Editing a nanobody against a Phytophthora kernoviae SCP domain-containing protein

The target is an SCP domain-containing protein from Phytophthora kernoviae, possibly just one domain of it: MLTASAAQGHSNDMATNNIFGHTGSDGSSMSERITAAGYVWQFAAENVAAGQVSVEAVMVSWMNSPGHRDNILNPSATMFGTALAINPGSTYVRYWTQNFASGSTESCS

The starting nanobody, numbered sequentially rather than by an antibody scheme, is: QVQLQESGGGLVQPGGSLRLSCAASGLTFSTYDASWYRQAPGKERELVATTSSSGGTTQYADSVKGRFTISRDNAKNTVSLQMNSLKPEDTAVYYCNLERDEFLAAAEYWGQGTQVTVSS

This is the structural model for those sequences.
């Protein structure tokens, strides 16, 4: 729930503001966004991608990339899904985010 | 399983020296930037020193420049902080931080901290 909310927010930011990467349009880092979503963590991670047309395609791309695969396969991590945002007017049209955390006590407020 | 273990903290007199070490396991240490942060009671956690994954770039907080030296040994999976000319203002819990932003894949880890106390 909380990391899925952070992931969706970041995908929306990338699509709306035509940016691509881990730094948000407000200057936020991935760890700042995860903390702001209410997560208490000792490990945080983020995979981003742009352009892939389906969740199956983006997962293939991430699993074929050692850094992205390491985030997905980390046994201590809780993955909270893959977020997508679409803006046909943006450079890559489709923007994907996964967030992960461990050591967390989830707190919804 | 990833673990960061800090060591080397303790009580030291002003003007003294300490060497902190952070041992990392369960990850590919050479792909991470490594940093030391500190947090004094009632204050926010602040960056002390950082070294790039290769060790080719280092940066220091102004308050520690010339006194502290960060180094890393990628063969031993360690990052160290040599702290010289210690002052009471350096009293804090010191934390090891590893961060990787490898082309659209980001990850960050924190250690549990080691106490440094500078007092006569």
């Amino acid at each position: 729930m909380l990391t899925a909310s952070a992931a969706q927010g970041h995908s929306n930011d990338m699509a709306t503001n035509n940016i691509f990467g881990h730094t948000g349009s407000d200057g936020s880092s991935m760890s700042e966004r995860i903390t702001a979503a209410g997560y208490v963590w000792q490990f945080a991670a983020e995979n981003v991608a742009a352009g892939q047309v389906s969740v199956e395609a983006v997962m293939v791309s991430w699993m074929n990339s050692p850094g992205h695969r390491d985030n997905i396969l980390n046994p201590s991590a809780t993955m909270f899904g893959t977020a997508l945002a679409i803006n046909p007017g943006s450079t890559y049209v489709r923007y994907w985010t996964q967030n992960f955390a461990s050591g967390s006590t989830e707190s919804c407020s | 399983q990833v673990q960061l273990q800090e060591s080397g903290g303790g009580l030291v007199q002003p003007g003294g020296s300490l060497r902190l070490s952070c041992a990392a396991s369960g990850l590919t240490f050479s792909t991470y930037d490594a940093s030391w942060y500190r947090q004094a009671p009632g204050k926010e956690r602040e960056l002390v020193a950082t070294t790039s994954s290769s060790g080719g770039t280092t940066q220091y907080a102004d308050s520690v420049k010339g006194r502290f030296t960060i180094s890393r040994d990628n063969a031993k999976n360690t990052v160290s902080l040599q702290m010289n000319s210690l002052k009471p203002e350096d009293t804090a819990v010191y934390y090891c931080n590893l961060e990787r932003d490898e082309f659209l894949a980001a990850a960050e880890y924190w250690g549990q901290g080691t106490q440094v106390t500078v007092s006569s």

All structures and binding outcomes here are predictions, and none has been checked by experiment.

The first step edits the binder's CDR3 loop, with L to K at position 104 and A to V at position 105. L104 rests against the target's F20 and V48, and its backbone hydrogen-bonds to H22, V48 and H68. A105 lies against G67 and H68, with a backbone bond to H22. Computed binding goes down, so the starting design remains the parent, the best design so far. The complex cannot be placed reliably, leaving the cause open.

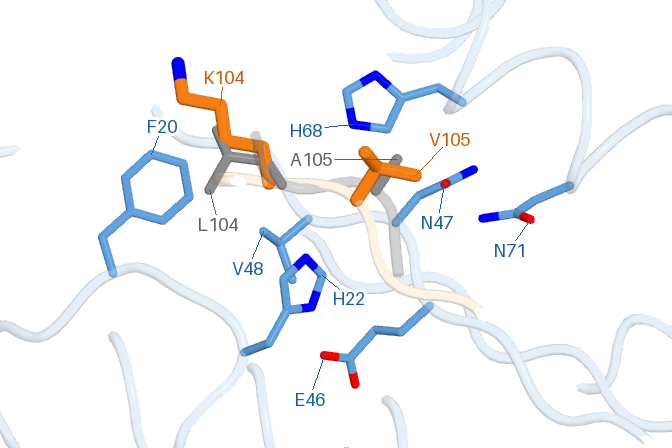
L to K at 104 and A to V at 105 near the target's F20, H22, V48 and H68, with old side chains gray, new ones orange and target residues blue. Only one of the repeated predictions is pictured each time, with dashes for its possible hydrogen bonds; the discussion ignores those that don't recur across predictions.

Next come L to R at position 104 and A to E at position 107, where alanine only grazes the target's M30, F43, A44, A45 and N71. The predicted effect is strongly negative, and no dependable binding arrangement emerges. Either new charge could be responsible.

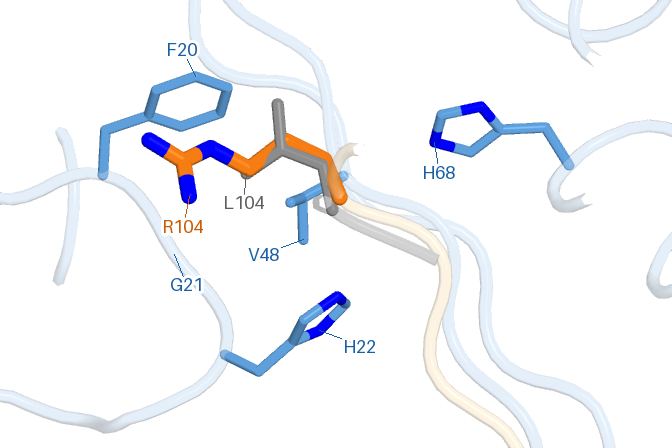
L to R at 104, with the target's F20, H22, V48 and H68.

The next step pairs F to Y at position 103 with A to I at position 106. F103 just brushes the target's H68. A106 sits against H22 and M30, and its backbone bonds to H22, E46 and N71. Computed binding holds level, and the parent stays. Y103 remains peripheral, while I106 adds side-chain contact with E46. Its backbone bond to H22 disappears, as does a bond from the binder's E108 to the target's S31, so gains and losses may cancel.

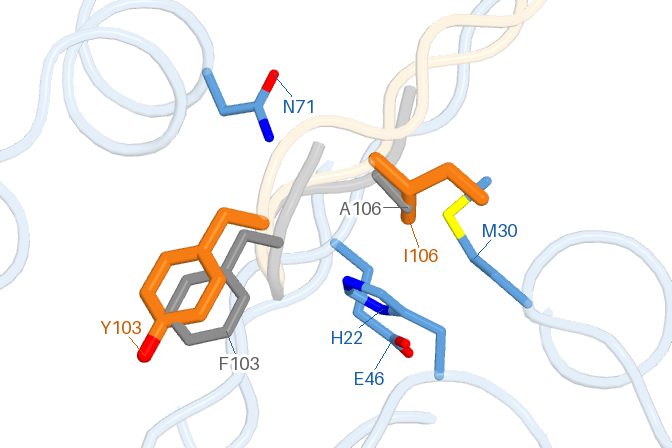
A to I at 106 and F to Y at 103, with the target's H22, M30, E46 and N71.

D to E at position 101, where aspartate skims the target's H22, comes with A to Y at position 106, beside H22 and M30. The predicted effect is neutral, and neither edit is kept. E101 now leans on H22, and Y106 holds alanine's contacts except the backbone bond to H22. Position 106 seems to have room for bulk without profiting from it.

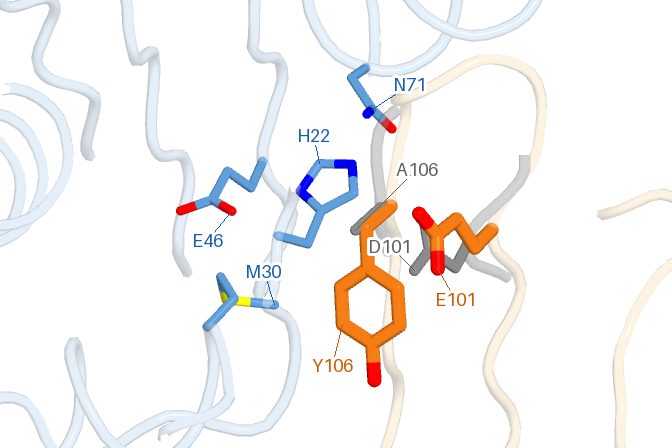
A to Y at 106 and D to E at 101, with the target's H22, M30, E46 and N71.

Now D to T at position 101, on the fringe of the target's H22, accompanies L to R at position 104, over F20 and V48. Computed binding is about unchanged, and the parent stands. T101 makes no lasting contact, while R104 reproduces leucine's, probably through its long aliphatic stem. Since arginine can be tolerated here, E107 becomes the likelier cause of the earlier drop.

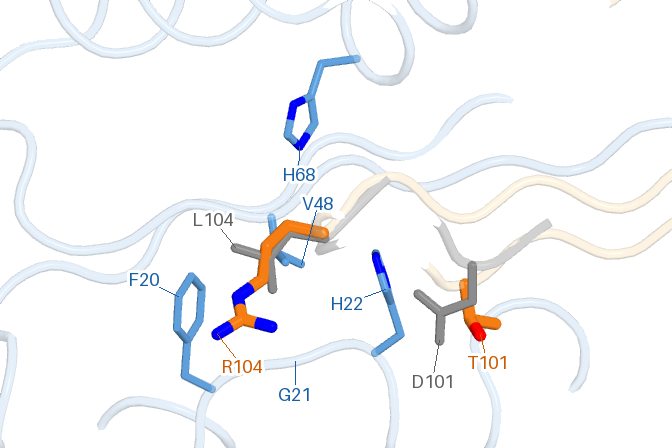
L to R at 104 and D to T at 101, with the target's F20, H22 and V48.

The following step makes A to T at position 106 and A to R at position 107. The first alanine lies against the target's H22 and M30, and the second is only loosely near A45 and N71. Computed binding goes up, and this design becomes the parent. T106 adds side-chain contact with E46 but gives up its backbone bond to H22. R107 settles against A45 and hydrogen-bonds to N71 and the backbone of G67. These bonds may outweigh a lost salt bridge between the binder's R100 and the target's D70, though the two edits cannot be credited separately.

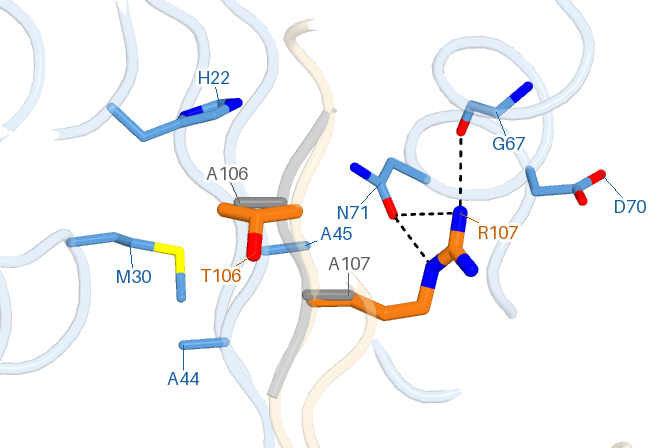
A to T at 106 and A to R at 107, with the target's H22, M30, A45, G67, D70 and N71.

E to S at position 102, which grazes the target's G67, is tried with L to N at position 104, against F20 and V48. The predicted effect is negative, and both are dropped. S102 brushes H22 instead, and N104 retains leucine's partners. A polar amide may suit that greasy surface poorly, but the contacts show no clear loss.

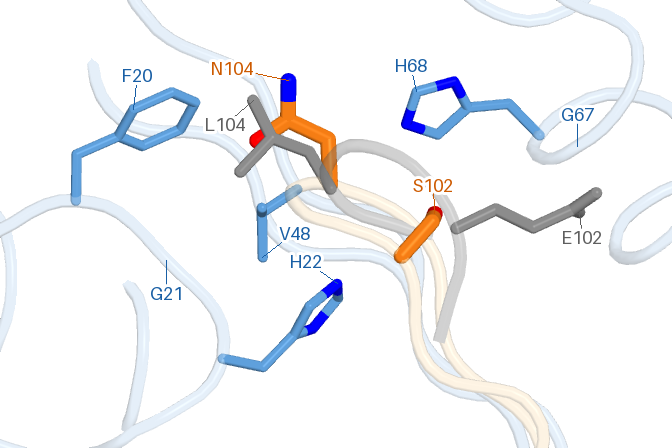
L to N at 104 and E to S at 102, with the target's F20, H22, V48 and G67.

Then L to K at position 104 is combined with A to G at position 105, replacing the side chains that meet the target's F20 and V48, and G67 and H68, respectively. Computed binding goes down sharply, with no trustworthy model of the complex. Glycine may loosen the loop, although lysine could also be to blame.

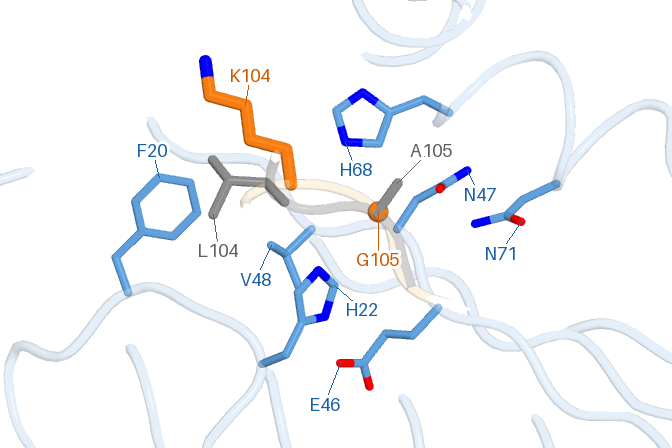
L to K at 104 and A to G at 105, with the target's F20, H22, V48 and H68.

L to F at position 104, over the target's F20 and V48, joins E to W at position 108. E108 lies against W41 and bonds backbone to backbone with A44, part of a target strand. The predicted effect is strongly negative. Yet F104 adds contact with G21, W108 with S31, and the binder's R107 with F43. The contacts do not explain the fall, and more contact need not mean better predicted binding.

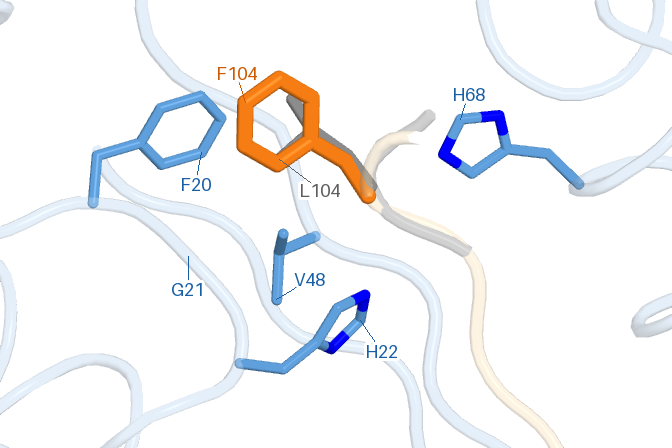
L to F at 104, with the target's F20, G21, H22 and V48.

The next edits are D to G at position 101, at the edge of the target's H22, and L to I at position 104, against F20 and V48. Computed binding goes far down, and the binder's placement becomes uncertain. Added flexibility or branching close to the backbone might disturb the loop.

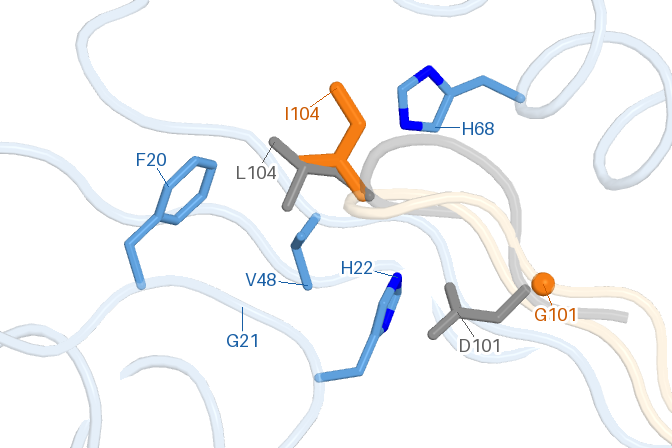
L to I at 104 and D to G at 101, with the target's F20, H22 and V48.

A to V at position 105, beside the target's G67 and H68, comes with T to D at position 106, which touches H22, M30 and E46. The predicted effect is negative by a wide margin. V105 keeps alanine's contacts. D106 regains a backbone bond to H22 but loses side-chain contact with E46. A carboxylate near that glutamate and the nonpolar M30 is plausibly unfavorable, though valine has also appeared in an earlier decline.

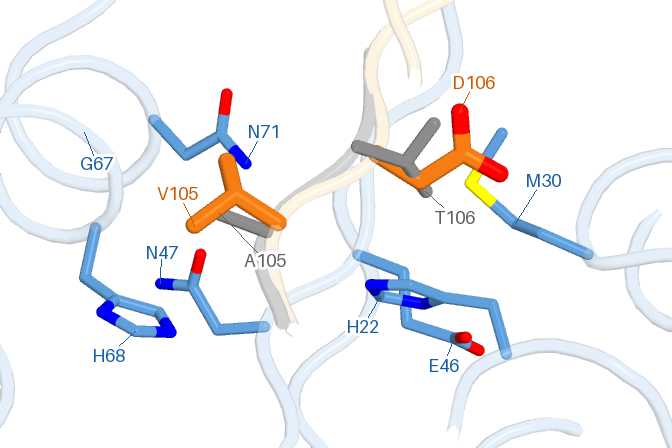
T to D at 106 and A to V at 105, with the target's H22, M30, E46, G67 and H68.

This step makes L to H at position 104, over the target's F20 and V48, and Y to H at position 109. Y109 rests on F43 and hydrogen-bonds to N74. Computed binding goes down. H104 preserves leucine's contacts, while H109 keeps F43 but loses N74, perhaps because it is too short. New contacts from the binder's E102 to the target's G67 backbone, and from R107 to F43, apparently do not compensate.

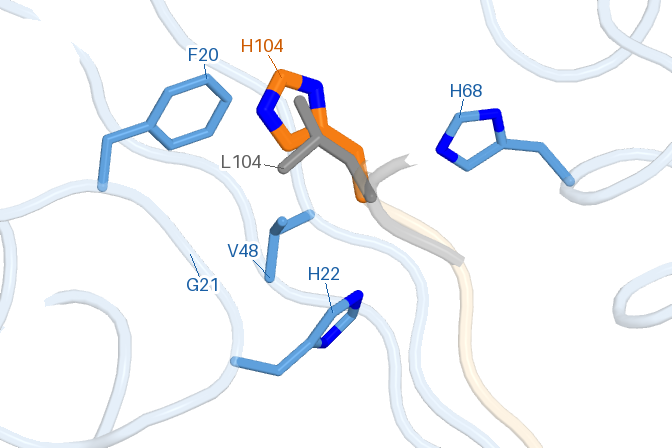
L to H at 104, with the target's F20, H22, V48 and H68.

F to L at position 103, marginally in touch with the target's H68, is paired with E to D at position 108, against W41. The predicted effect is negative. L103 only skims H22, and D108 keeps glutamate's contacts while adding a hydrogen bond to S31. These contacts offer no clear reason for the decline.

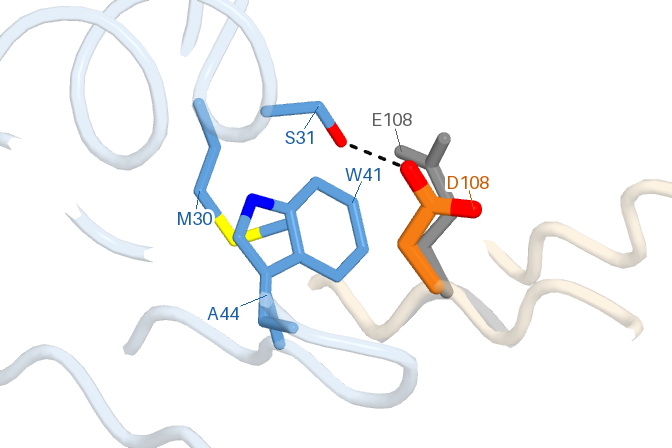
E to D at 108, with the target's M30, S31, W41 and A44.

Next are A to Q at position 105, against the target's G67 and H68, and E to Y at position 108, beside W41 and A44. Computed binding goes down steeply, and no reliable complex is found. Both aromatics tried at 108 have accompanied large drops, suggesting limited room, though neither is tested alone.

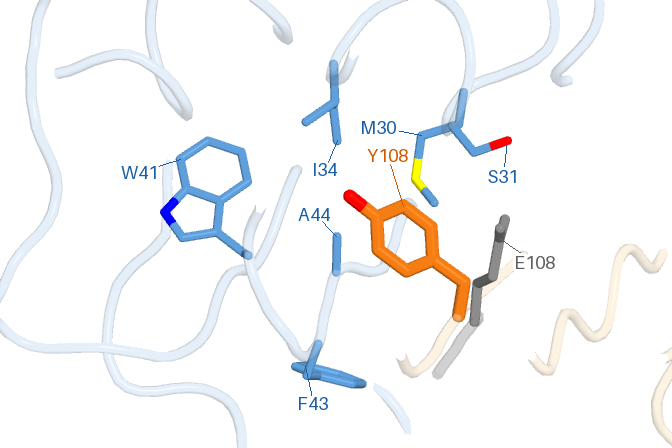
E to Y at 108, with the target's M30, S31, W41 and A44.

The same sites now receive A to Y at position 105, by the target's G67 and H68, and E to V at position 108, by W41. The predicted effect is positive, and both edits pass into the new parent. Y105 keeps alanine's partners, probably covering them more broadly with its ring. V108 retains W41 and the A44 backbone bond, and also reaches M30. Valine is compact, nonpolar and favors strands, so it may suit this spot better than glutamate.

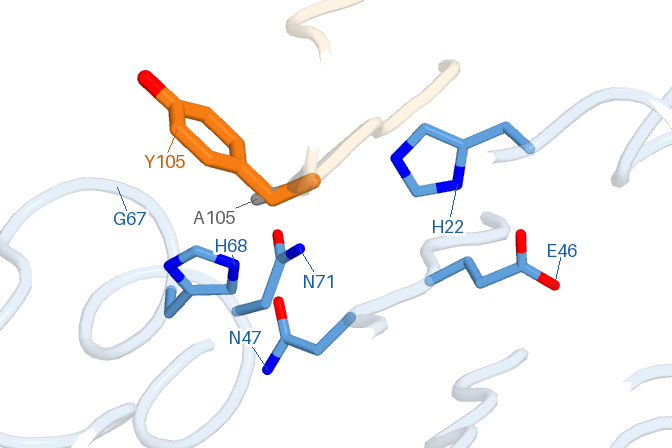
A to Y at 105, with the target's H22, G67 and H68.

Y to A at position 105, against the target's G67 and H68, is tried with T to M at position 106, against H22, M30 and E46. Computed binding goes down, so Y105 and T106 stay. A105 touches the same residues with less surface, and M106 trades side-chain contact with E46 for a backbone bond to H22. The binder's E102 also moves against G67, close to the like-charged D70. Any of these shifts could contribute.

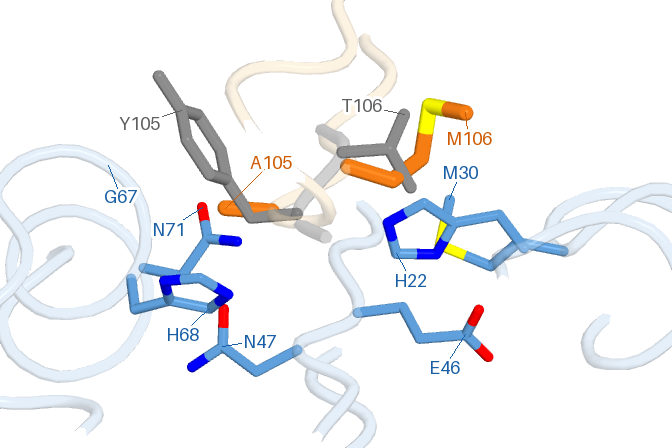
T to M at 106 and Y to A at 105, with the target's H22, M30, E46, G67 and H68.

Then come E to P at position 102 and L to G at position 104. In this parent, E102 has a backbone bond to the target's H22, while L104 covers F20 and V48 and bonds through its backbone to V48 and H68. The predicted effect is strongly negative, with no credible placement of the binder. Proline may distort the backbone that meets H22, or glycine may cost too much packing.

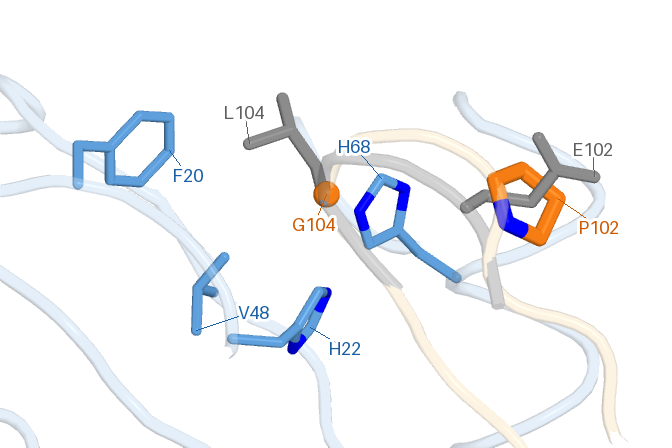
L to G at 104 and E to P at 102, with the target's F20, H22, V48 and H68.

V to L at position 108 accompanies Y to L at position 109. V108 touches the target's M30 and W41, and Y109 engages F43 and N74. Computed binding goes down heavily, and the modelled complex is unreliable. Leucine cannot make tyrosine's hydrogen bond, and it may fit position 108 less neatly than valine.

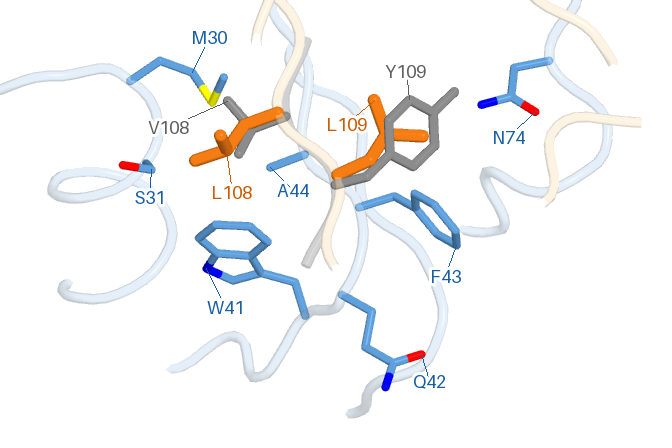
V to L at 108 and Y to L at 109, with the target's M30, W41, F43 and N74.

F to P at position 103, whose backbone bonds to the target's H22 in this parent, is combined with L to G at position 104, over F20 and V48. Computed binding goes up, and both edits are kept. P103 only grazes H22, and G104 gives up leucine's packing but retains the backbone bonds to V48 and H68. Proline followed by glycine often forms a tight turn, which may hold the loop in a suitable shape. The same glycine fared much worse with proline at 102, so the proline's position seems decisive.

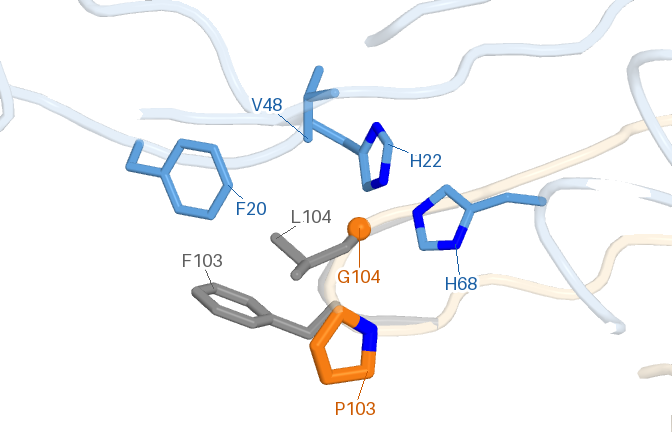
L to G at 104 and F to P at 103, with the target's F20, H22, V48 and H68.

This design is the best overall, with a confidently modelled interface and predicted binding far above the start. It carries P103, G104, Y105, T106, R107 and V108: QVQLQESGGGLVQPGGSLRLSCAASGLTFSTYDASWYRQAPGKERELVATTSSSGGTTQYADSVKGRFTISRDNAKNTVSLQMNSLKPEDTAVYYCNLERDEPGYTRVYWGQGTQVTVSS

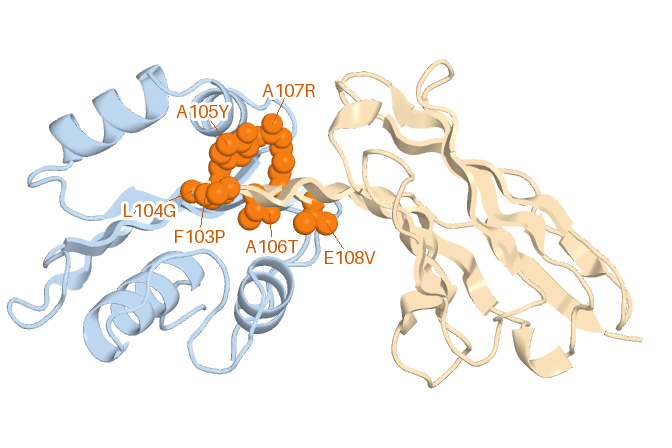
The whole final complex, with the target pale blue, the binder pale orange and side chains that differ from the start as orange spheres.

The predictions favor a binder that runs along the target's strand, with positions 104, 106, 108 and 110 bonding backbone to backbone with V48, E46, A44 and Q42. Proline and glycine at 103 and 104 lead into this stretch, and the backbone at 102 holds the target's H22. The favored side chains are tyrosine at 105 against G67 and H68, threonine at 106 among H22, M30 and E46, arginine at 107 bonding to G67 and N71, and compact valine at 108 against W41. The binder's Y109 supplies a ring for F43 and a hydrogen bond for N74. In the framework, W110 lies against the target's W41 and Q42, and Q112 bonds to Q42.

The predictions argue against acidic residues at 106 or 107, large side chains at 108, proline at 102 and replacing Y109, and no alternative side chain at 104 comes with a gain except glycine after P103. Because every step combines two edits, these preferences remain inferences.